User: The target is a DUF4286 family protein from Steroidobacter.

Target sequence: MARYVFAVQSNAADGLEQEYNEWYSGQHLKDVLACPGVVGARRLTLADKQILPTPHVFKYFCLYEIELDDLQTFIDALMSRAGTERMPINKAMGNSLPVFWQVIE

Starting binder: SSRKRELVRQLRRLLERADRLSAAEFRELVQTVKELVEVEEASGENPDAAGQAFYFYNQIASIPGEAYAATRSPEATRRFLEYLLAAA

A model of the two together, with the target as the first chain:
């Protein structure tokens, strides 16, 4: 069984940050946790202190821990559900950058 | 709608080229999906399709075409287009 992190960086749509956070924490986490292989989720926001004064594009980060043999099983479930009534996507969702990472250690 | 059919045809053409999609063609994909969101929302006939298109757009809208072309995966590109076509 392989372990992955699904790392989703995102922003709220302009002016809709409260609605974004209420939907994400109140509904979306639960819907993604219901997908096969998802064993944990943690929402993060960009920390105030950084090592270097680098530009940051995204304010939010959601880290999903995934344990399964074939990552495509999770991807198919996500892509078939997201946006439907089974996994509603709130209009407060802005641009995102989803990346899968495989756990080494 | 006739515009939705045109957009679906554009997605099928891009699928035929999934193995060698250029930076410019990826930008065309992003714009095609953006317009699909608008058409699906305006019609109101299929709320799930509208929501899926919105989600798909938000996953790719931040990717510059040159970054896509530098790191592209033909298999992932094909699957993404197949998800789009299935949802439309």
């Amino acid at each position: 069984m392989a372990r992955y992190v699904f790392a989703v960086q995102s922003n709220a749509a302009d002016g809709l940050e409260q609605e974004y956070n209420e939907w994400y924490s109140g509904q979306h986490l639960k819907d993604v946790l219901a997908c096969p292989g998802v064993v944990g989720a943690r929402r993060l926001t960009l920390a105030d202190k950084q090592i270097l004064p680098t530009p940051h594009v995204f304010k939010y980060f959601c880290l999903y821990e995934i344990e399964l043999d074939d990552l495509q099983t999770f991807i198919d479930a996500l892509m078939s559900r997201a946006g439907t009534e089974r996994m509603p996507i709130n209009k407060a969702m802005g641009n995102s950058l989803p990346v899968f990472w495989q756990v080494i250690e | 709608s006739s515009r939705k059919r045109e957009l679906v045809r554009q997605l099928r053409r891009l699928l035929e080229r999934a193995d060698r999609l250029s930076a410019a063609e990826f930008r065309e994909l992003v714009q095609t999906v953006k317009e699909l969101v608008e058409v699906e929302e305006a019609s109101g006939e299929n709320p799930d399709a509208a929501g899926q298109a919105f989600y798909f757009y938000n996953q790719i809208a931040s990717i510059p075409g040159e970054a896509y072309a530098a790191t592209r995966s033909p298999e992932a590109t094909r699957r993404f287009l197949e998800y789009l076509l299935a949802a439309a």

All structures and binding effects here are computed, and none has been tested experimentally.

Should the binder edits F54Y/Y83D be avoided?

Expert: Yes, predicted binding drops sharply. Binder Y83 hydrogen-bonds to target Q72 and D76 and rests against I75 and M79. Aspartate loses all this and probably repels D76. Binder Y54 keeps phenylalanine's contacts with target I89 and K91 but trades M93 packing for a backbone hydrogen bond.

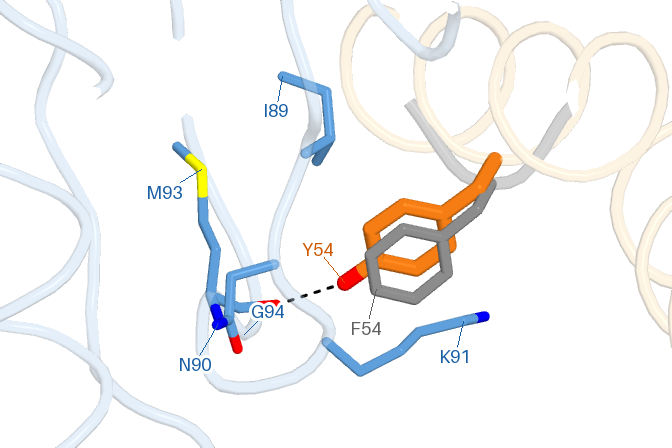
F54Y beside target I89, K91 and M93, with the old side chain gray, the new one orange and target residues blue. Only one of the repeated predictions is pictured each time, with dashes for its possible hydrogen bonds; the text goes by what most predictions agree on, which may be fewer bonds.

User: If Q52V/Y83F were made, would binding suffer?

Expert: Yes, it is expected to suffer badly. No reliable pose emerges, so the new contacts are unknown. Neither replacement side chain can form the old hydrogen bonds, from binder Q52 to target S80 and from binder Y83 to target Q72 and D76.

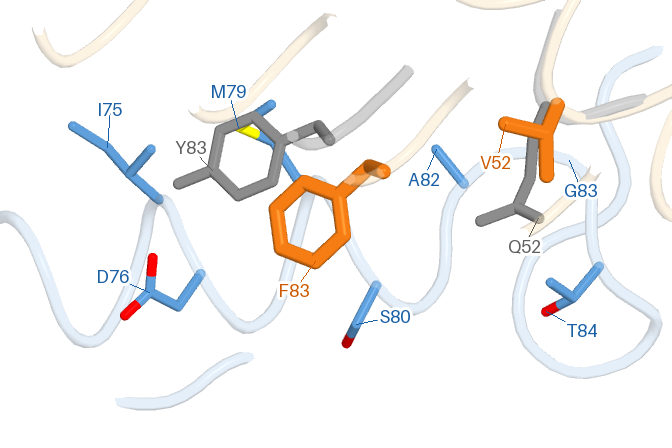
Q52V/Y83F with target D76, M79, S80 and G83.

User: Say whether F54I/F56Q raises binding.

Expert: It doesn't; it greatly lowers predicted binding. Binder I54 loses the ring's hold on target I89, K91 and M93, while binder Q56 only grazes target M79. Both sites may need a broad nonpolar surface.

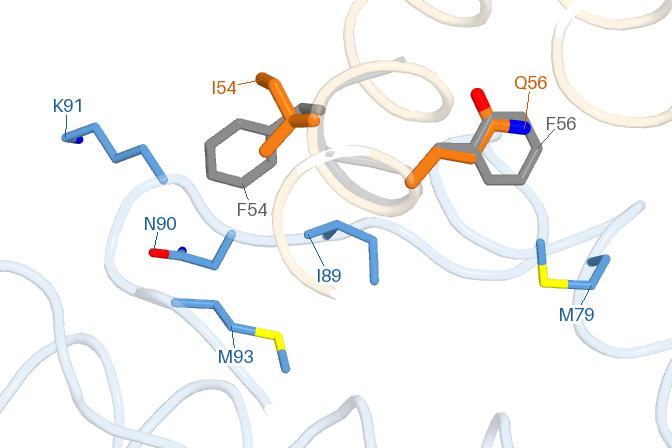
F54I/F56Q with target M79, I89, K91 and M93.

User: Is the interaction likely to be reinforced by E41W/P47F?

Expert: No, it is predicted to weaken. Binder W41 lies against target K91 but gives up glutamate's salt bridge. Binder F47 reaches target E85, where proline only brushed G83. The added packing may not repay the lost charge pairing.

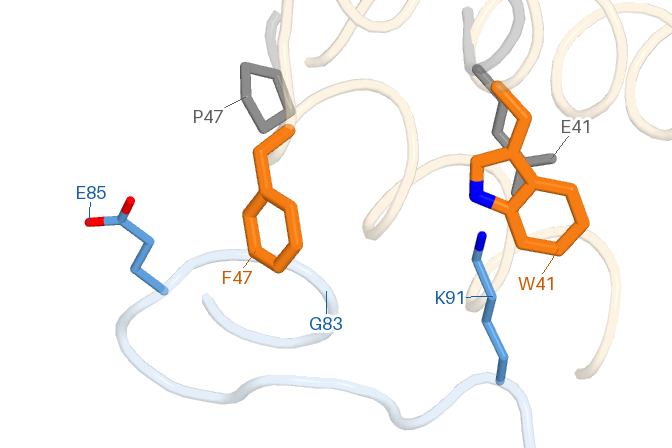
E41W/P47F with target G83, E85 and K91.

User: Should G51S/F54H be avoided?

Expert: Yes, modelled binding falls steeply. Binder S51 adds contact with target G83. Binder H54 hydrogen-bonds to the target's M93 backbone but stops packing against I89 and M93, perhaps being too polar for them. The salt bridge to target K91 also disappears.

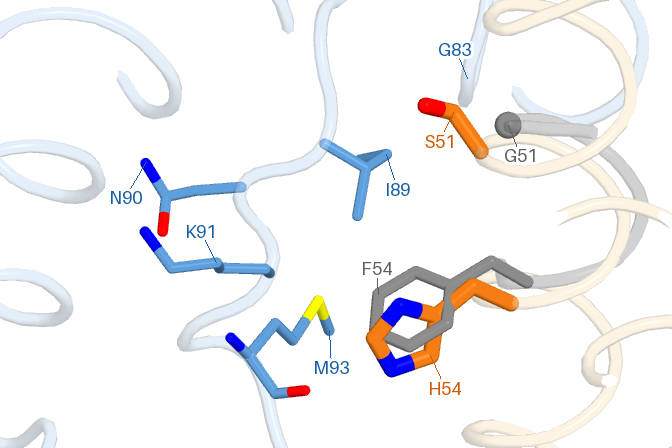
G51S/F54H with target G83, I89, K91 and M93.

User: Would binding suffer with Q52K/S62G?

Expert: Yes, severely, by prediction. Binder K52 hydrogen-bonds to the target backbone at M79, S80 and A82 but loses glutamine's fit against G83 and T84. Binder loop position 62 hardly meets the target either way, though glycine could loosen the loop.

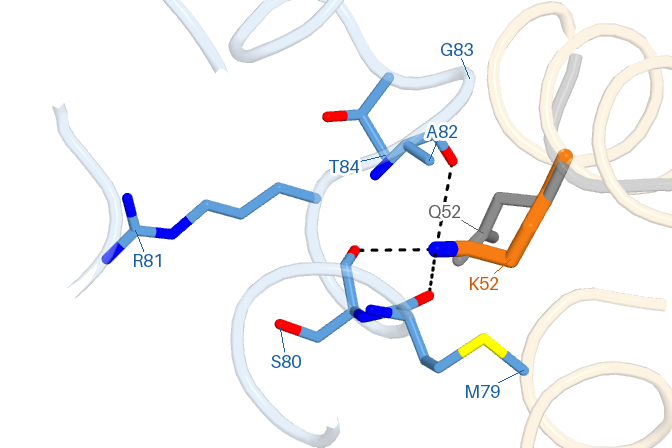
Q52K with target M79, S80, A82 and G83.

User: Say whether D48H/F56G raises binding.

Expert: It doesn't; computed binding is far lower, and the pose is uncertain. Glycine removes the ring covering target M79, and histidine may disturb the hold of binder D48 on target T84 and the E85 backbone.

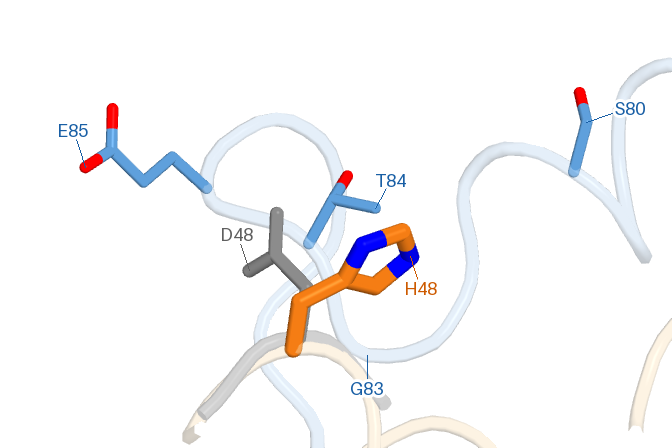
D48H with target G83, T84 and E85.

User: Is N58Q/Y68F likely to reinforce the interaction?

Expert: Yes, it is predicted to, and this design becomes the incumbent. Binder Q58 keeps asparagine's contact with target G94 and its backbone pairing with S96. Being longer, it also reaches target M93 and hydrogen-bonds to the N95 backbone. Binder position 68 makes no stable target contact before or after, but this step cannot separate the edits.

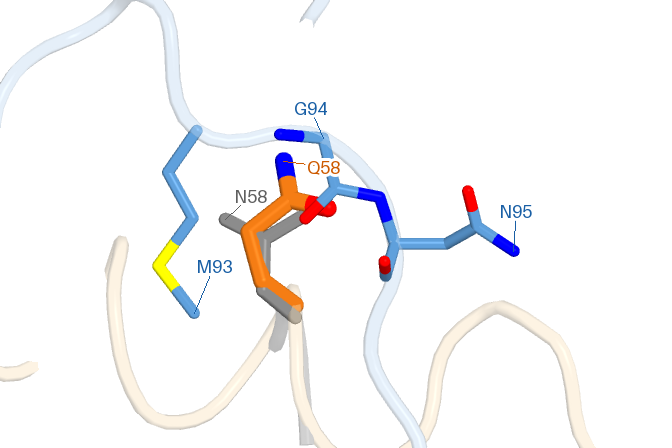
N58Q with target M93, G94 and N95.

User: With N58Q/Y68F carried forward, should G51S/Q52R be avoided?

Expert: Yes, predicted binding drops. Binder R52 adds hydrogen bonds to the target backbone at M79 and A82, and serine presses against target G83. However, binder D48 loses target T84 and E85, suggesting that the larger residues shift the fit along this loop.

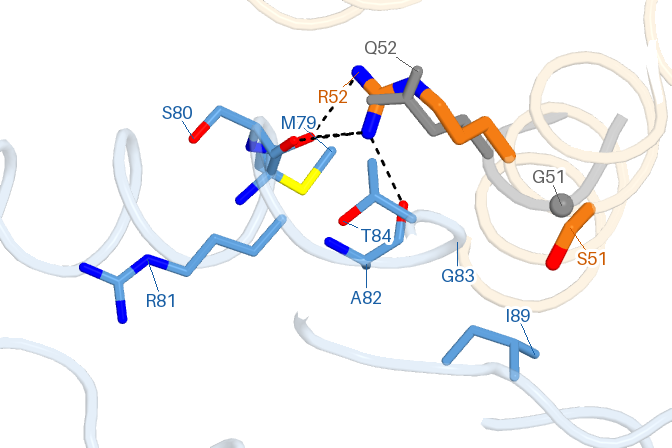
G51S/Q52R with target M79, S80, A82 and G83.

User: If D48E/Q52R were made, would binding suffer?

Expert: Yes, it is expected to. Arginine gains the same hydrogen bonds, but binder E48, though still against target T84, loses aspartate's bond to the E85 backbone. That bond may require the shorter side chain.

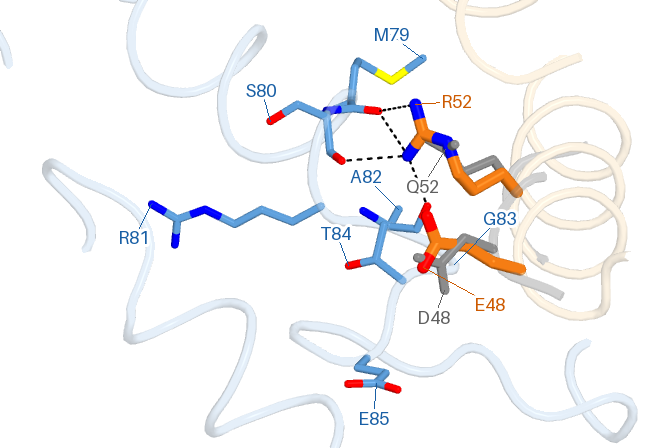
D48E/Q52R with target S80, G83, T84 and E85.

User: Say whether F54I/Q58R raises binding.

Expert: It doesn't; it lowers modelled binding. Binder R58 still engages target M93 through S96, while binder I54 merely skims target I89 and loses K91 and M93. The missing ring is the likelier cause.

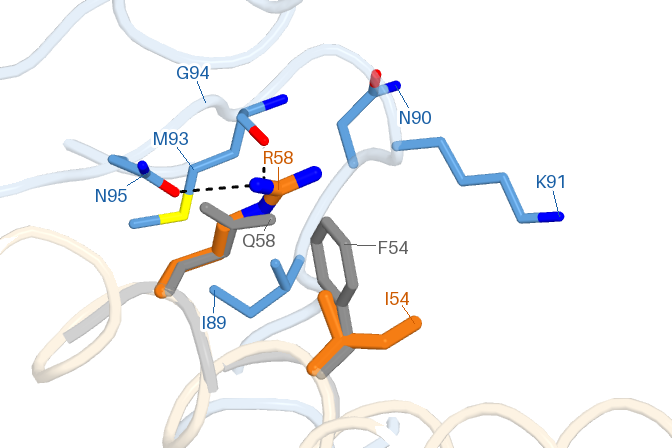
F54I/Q58R with target I89, K91, M93 and N95.

User: Is the interaction likely to be reinforced by E41F/Y83R?

Expert: No, the prediction has it badly undermined. Binder F41 forfeits the salt bridge to target K91 and finds no lasting partner. Binder R83 pairs with target D76 and still meets M79, but loses Q72 and I75. The new charge pair apparently cannot cover these losses.

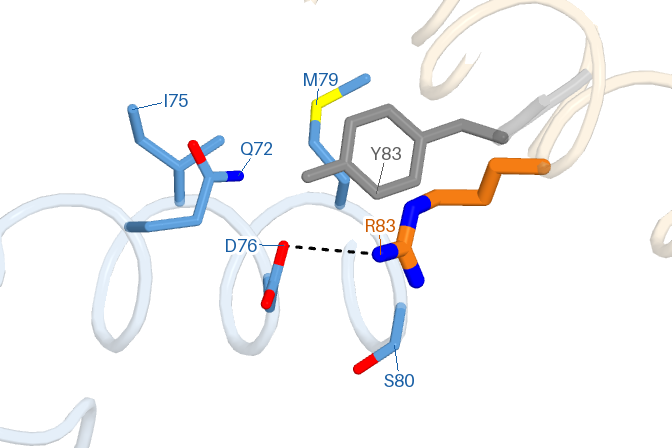
Y83R with target Q72, I75, D76 and M79.

User: Should D48Y/Y83W be avoided?

Expert: Yes, predicted binding plunges. There is no dependable pose to explain why, though these bulkier residues may not reproduce the old hydrogen bonds to target E85, Q72 and D76.

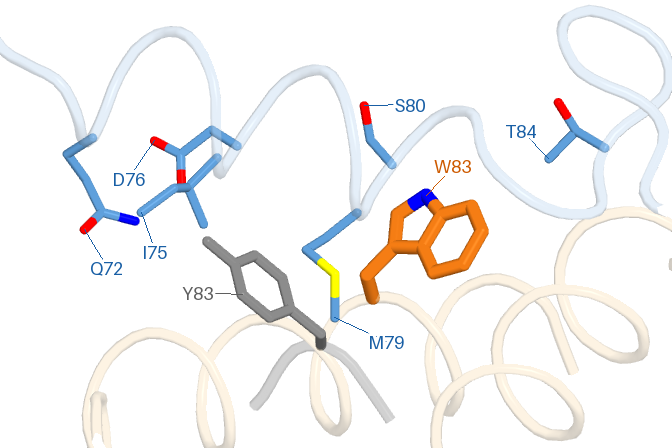
Y83W laid onto the incumbent's pose, with target Q72, I75, D76 and M79.

User: Would binding suffer with D48P/Q59P?

Expert: Yes, a large loss is predicted, with the binder's placement unresolved. Both edits remove side chains that hydrogen-bond to the target, at E85 and S96. Prolines could also distort the binder's third helix, which carries most of the interface.

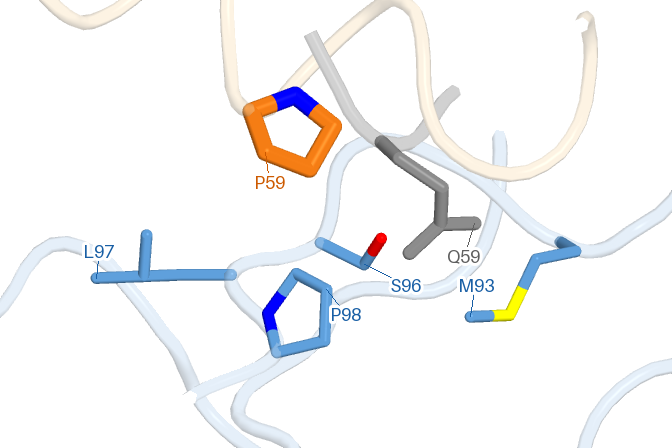
Q59P with target M93, S96 and P98.

User: Say whether Q59L/L81I raises binding.

Expert: It does in the prediction, so both edits join the incumbent. Binder L59 gives up glutamine's hydrogen bond to target S96 but stays against P98, whose nonpolar ring plausibly suits leucine. Binder Q52 gains a bond to the target's M79 backbone. Binder position 81 has no consistent target contact either way, though it could contribute indirectly.

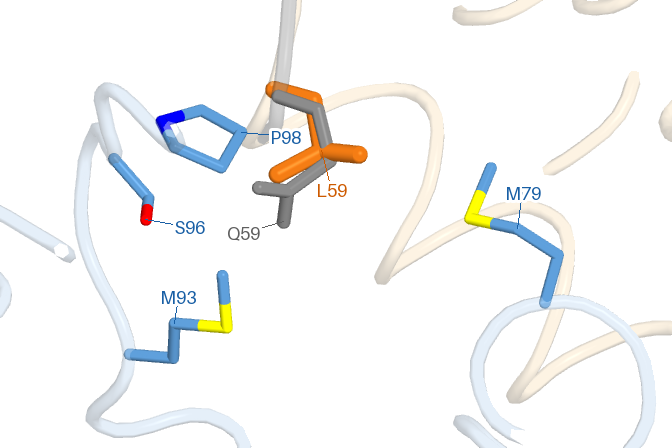
Q59L with target M79, S96 and P98.

User: Is R79L/Y83I likely to reinforce that incumbent's interaction?

Expert: No, it is expected to weaken greatly. Binder L79 leaves target Q72 for M79. Binder I83 retains only target M79, losing I75 and the hydrogen bonds to Q72 and D76. Nonpolar contact alone seems insufficient on this target helix.

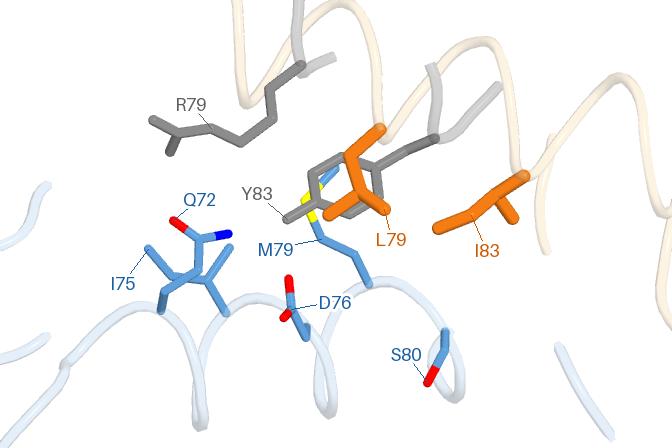
R79L/Y83I with target Q72, I75, D76 and M79.

User: Should Q58Y/F80A be avoided?

Expert: Yes, computed binding drops sharply, and no trustworthy pose results. Alanine removes a ring that sits against target M79, while tyrosine may fit poorly where glutamine follows target M93 through S96.

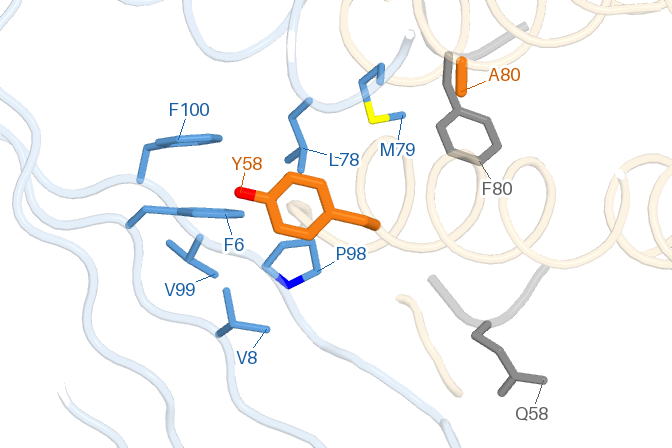
Q58Y/F80A laid onto the incumbent's pose, with target L78, M79, P98 and F100.

User: If Q58N/T71S were made, would binding suffer?

Expert: No, it is predicted to hold about steady, and the incumbent stays. Binder N58 loses the bond to the target's N95 backbone but keeps M93, G94 and S96. Binder position 71 has no stable target contact in either form. The N95 bond therefore looks dispensable here.

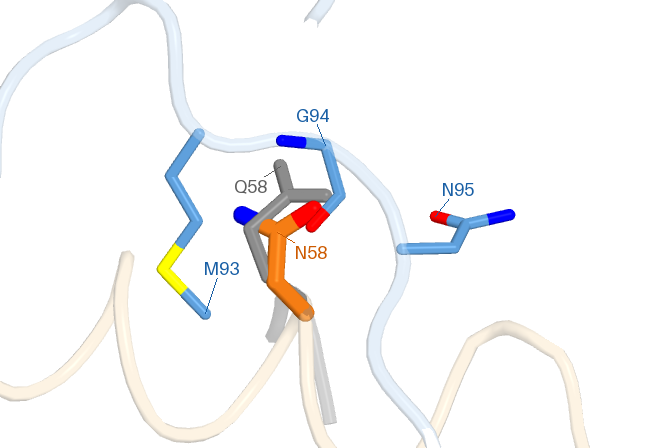
Q58N with target M93, G94 and N95.

User: Say whether F56W/R79E raises binding.

Expert: It doesn't; predicted binding falls. Binder W56 covers target M79 as phenylalanine does, but binder E79 nearly loses target Q72, and binder Y83 slips off target I75. Either the larger ring or the charge reversal could be responsible.

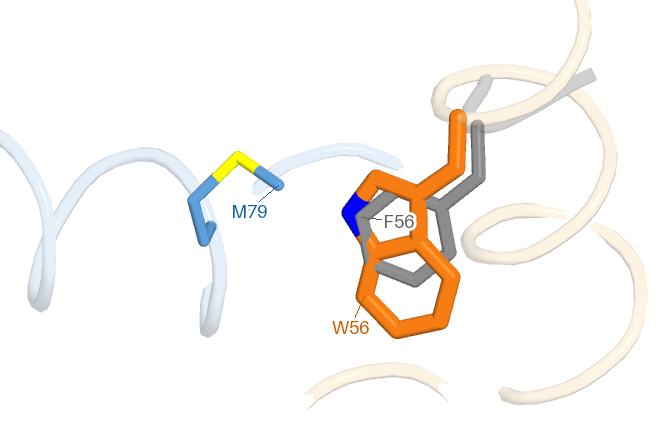
F56W with target M79.

User: Which design comes out best overall?

Expert: The incumbent carrying N58Q/Q59L/Y68F/L81I, which has a confidently modelled interface and is predicted to bind better than the start.

Final sequence: SSRKRELVRQLRRLLERADRLSAAEFRELVQTVKELVEVEEASGENPDAAGQAFYFYQLIASIPGEAFAATRSPEATRRFIEYLLAAA

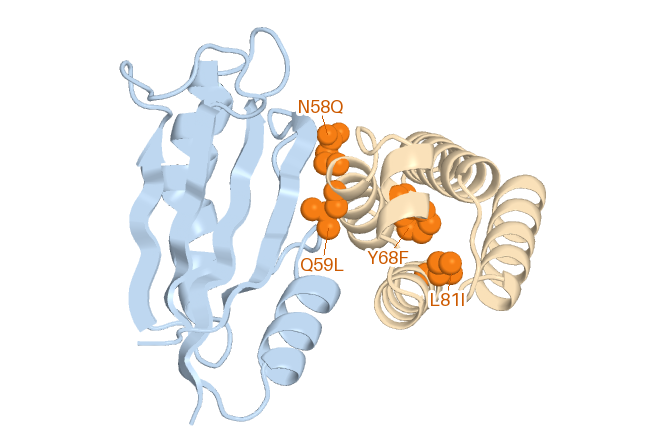
The final complex, with the target pale blue, the binder pale orange and side chains that differ from the start as orange spheres.

User: What does this target want from a binder?

Expert: The predictions favor aromatic rings on its nonpolar patches: binder F56 and F80 against target M79, and binder F54 and Y55 across target I89, K91 and M93. They also favor tyrosine at binder 83, which both covers target I75 and M79 and hydrogen-bonds to Q72 and D76.

Around these, they favor polar residues of suitable reach. Binder E41 pairs with target K91, binder D48 and Q52 bond to the target backbone, and binder R79 lies against target Q72. Along the target strand, glutamine or asparagine serves at binder 58, and leucine suits binder 59 beside target P98.

Because the edits come in pairs, each preference is an inference. The predictions argue against replacing binder F54 or Y83, stripping rings from target M79, giving up the K91 salt bridge, placing an acid beside target D76, or adding prolines to the main binding helix. Lysine or arginine at binder 52 adds hydrogen bonds, yet every design carrying one is predicted to bind less well.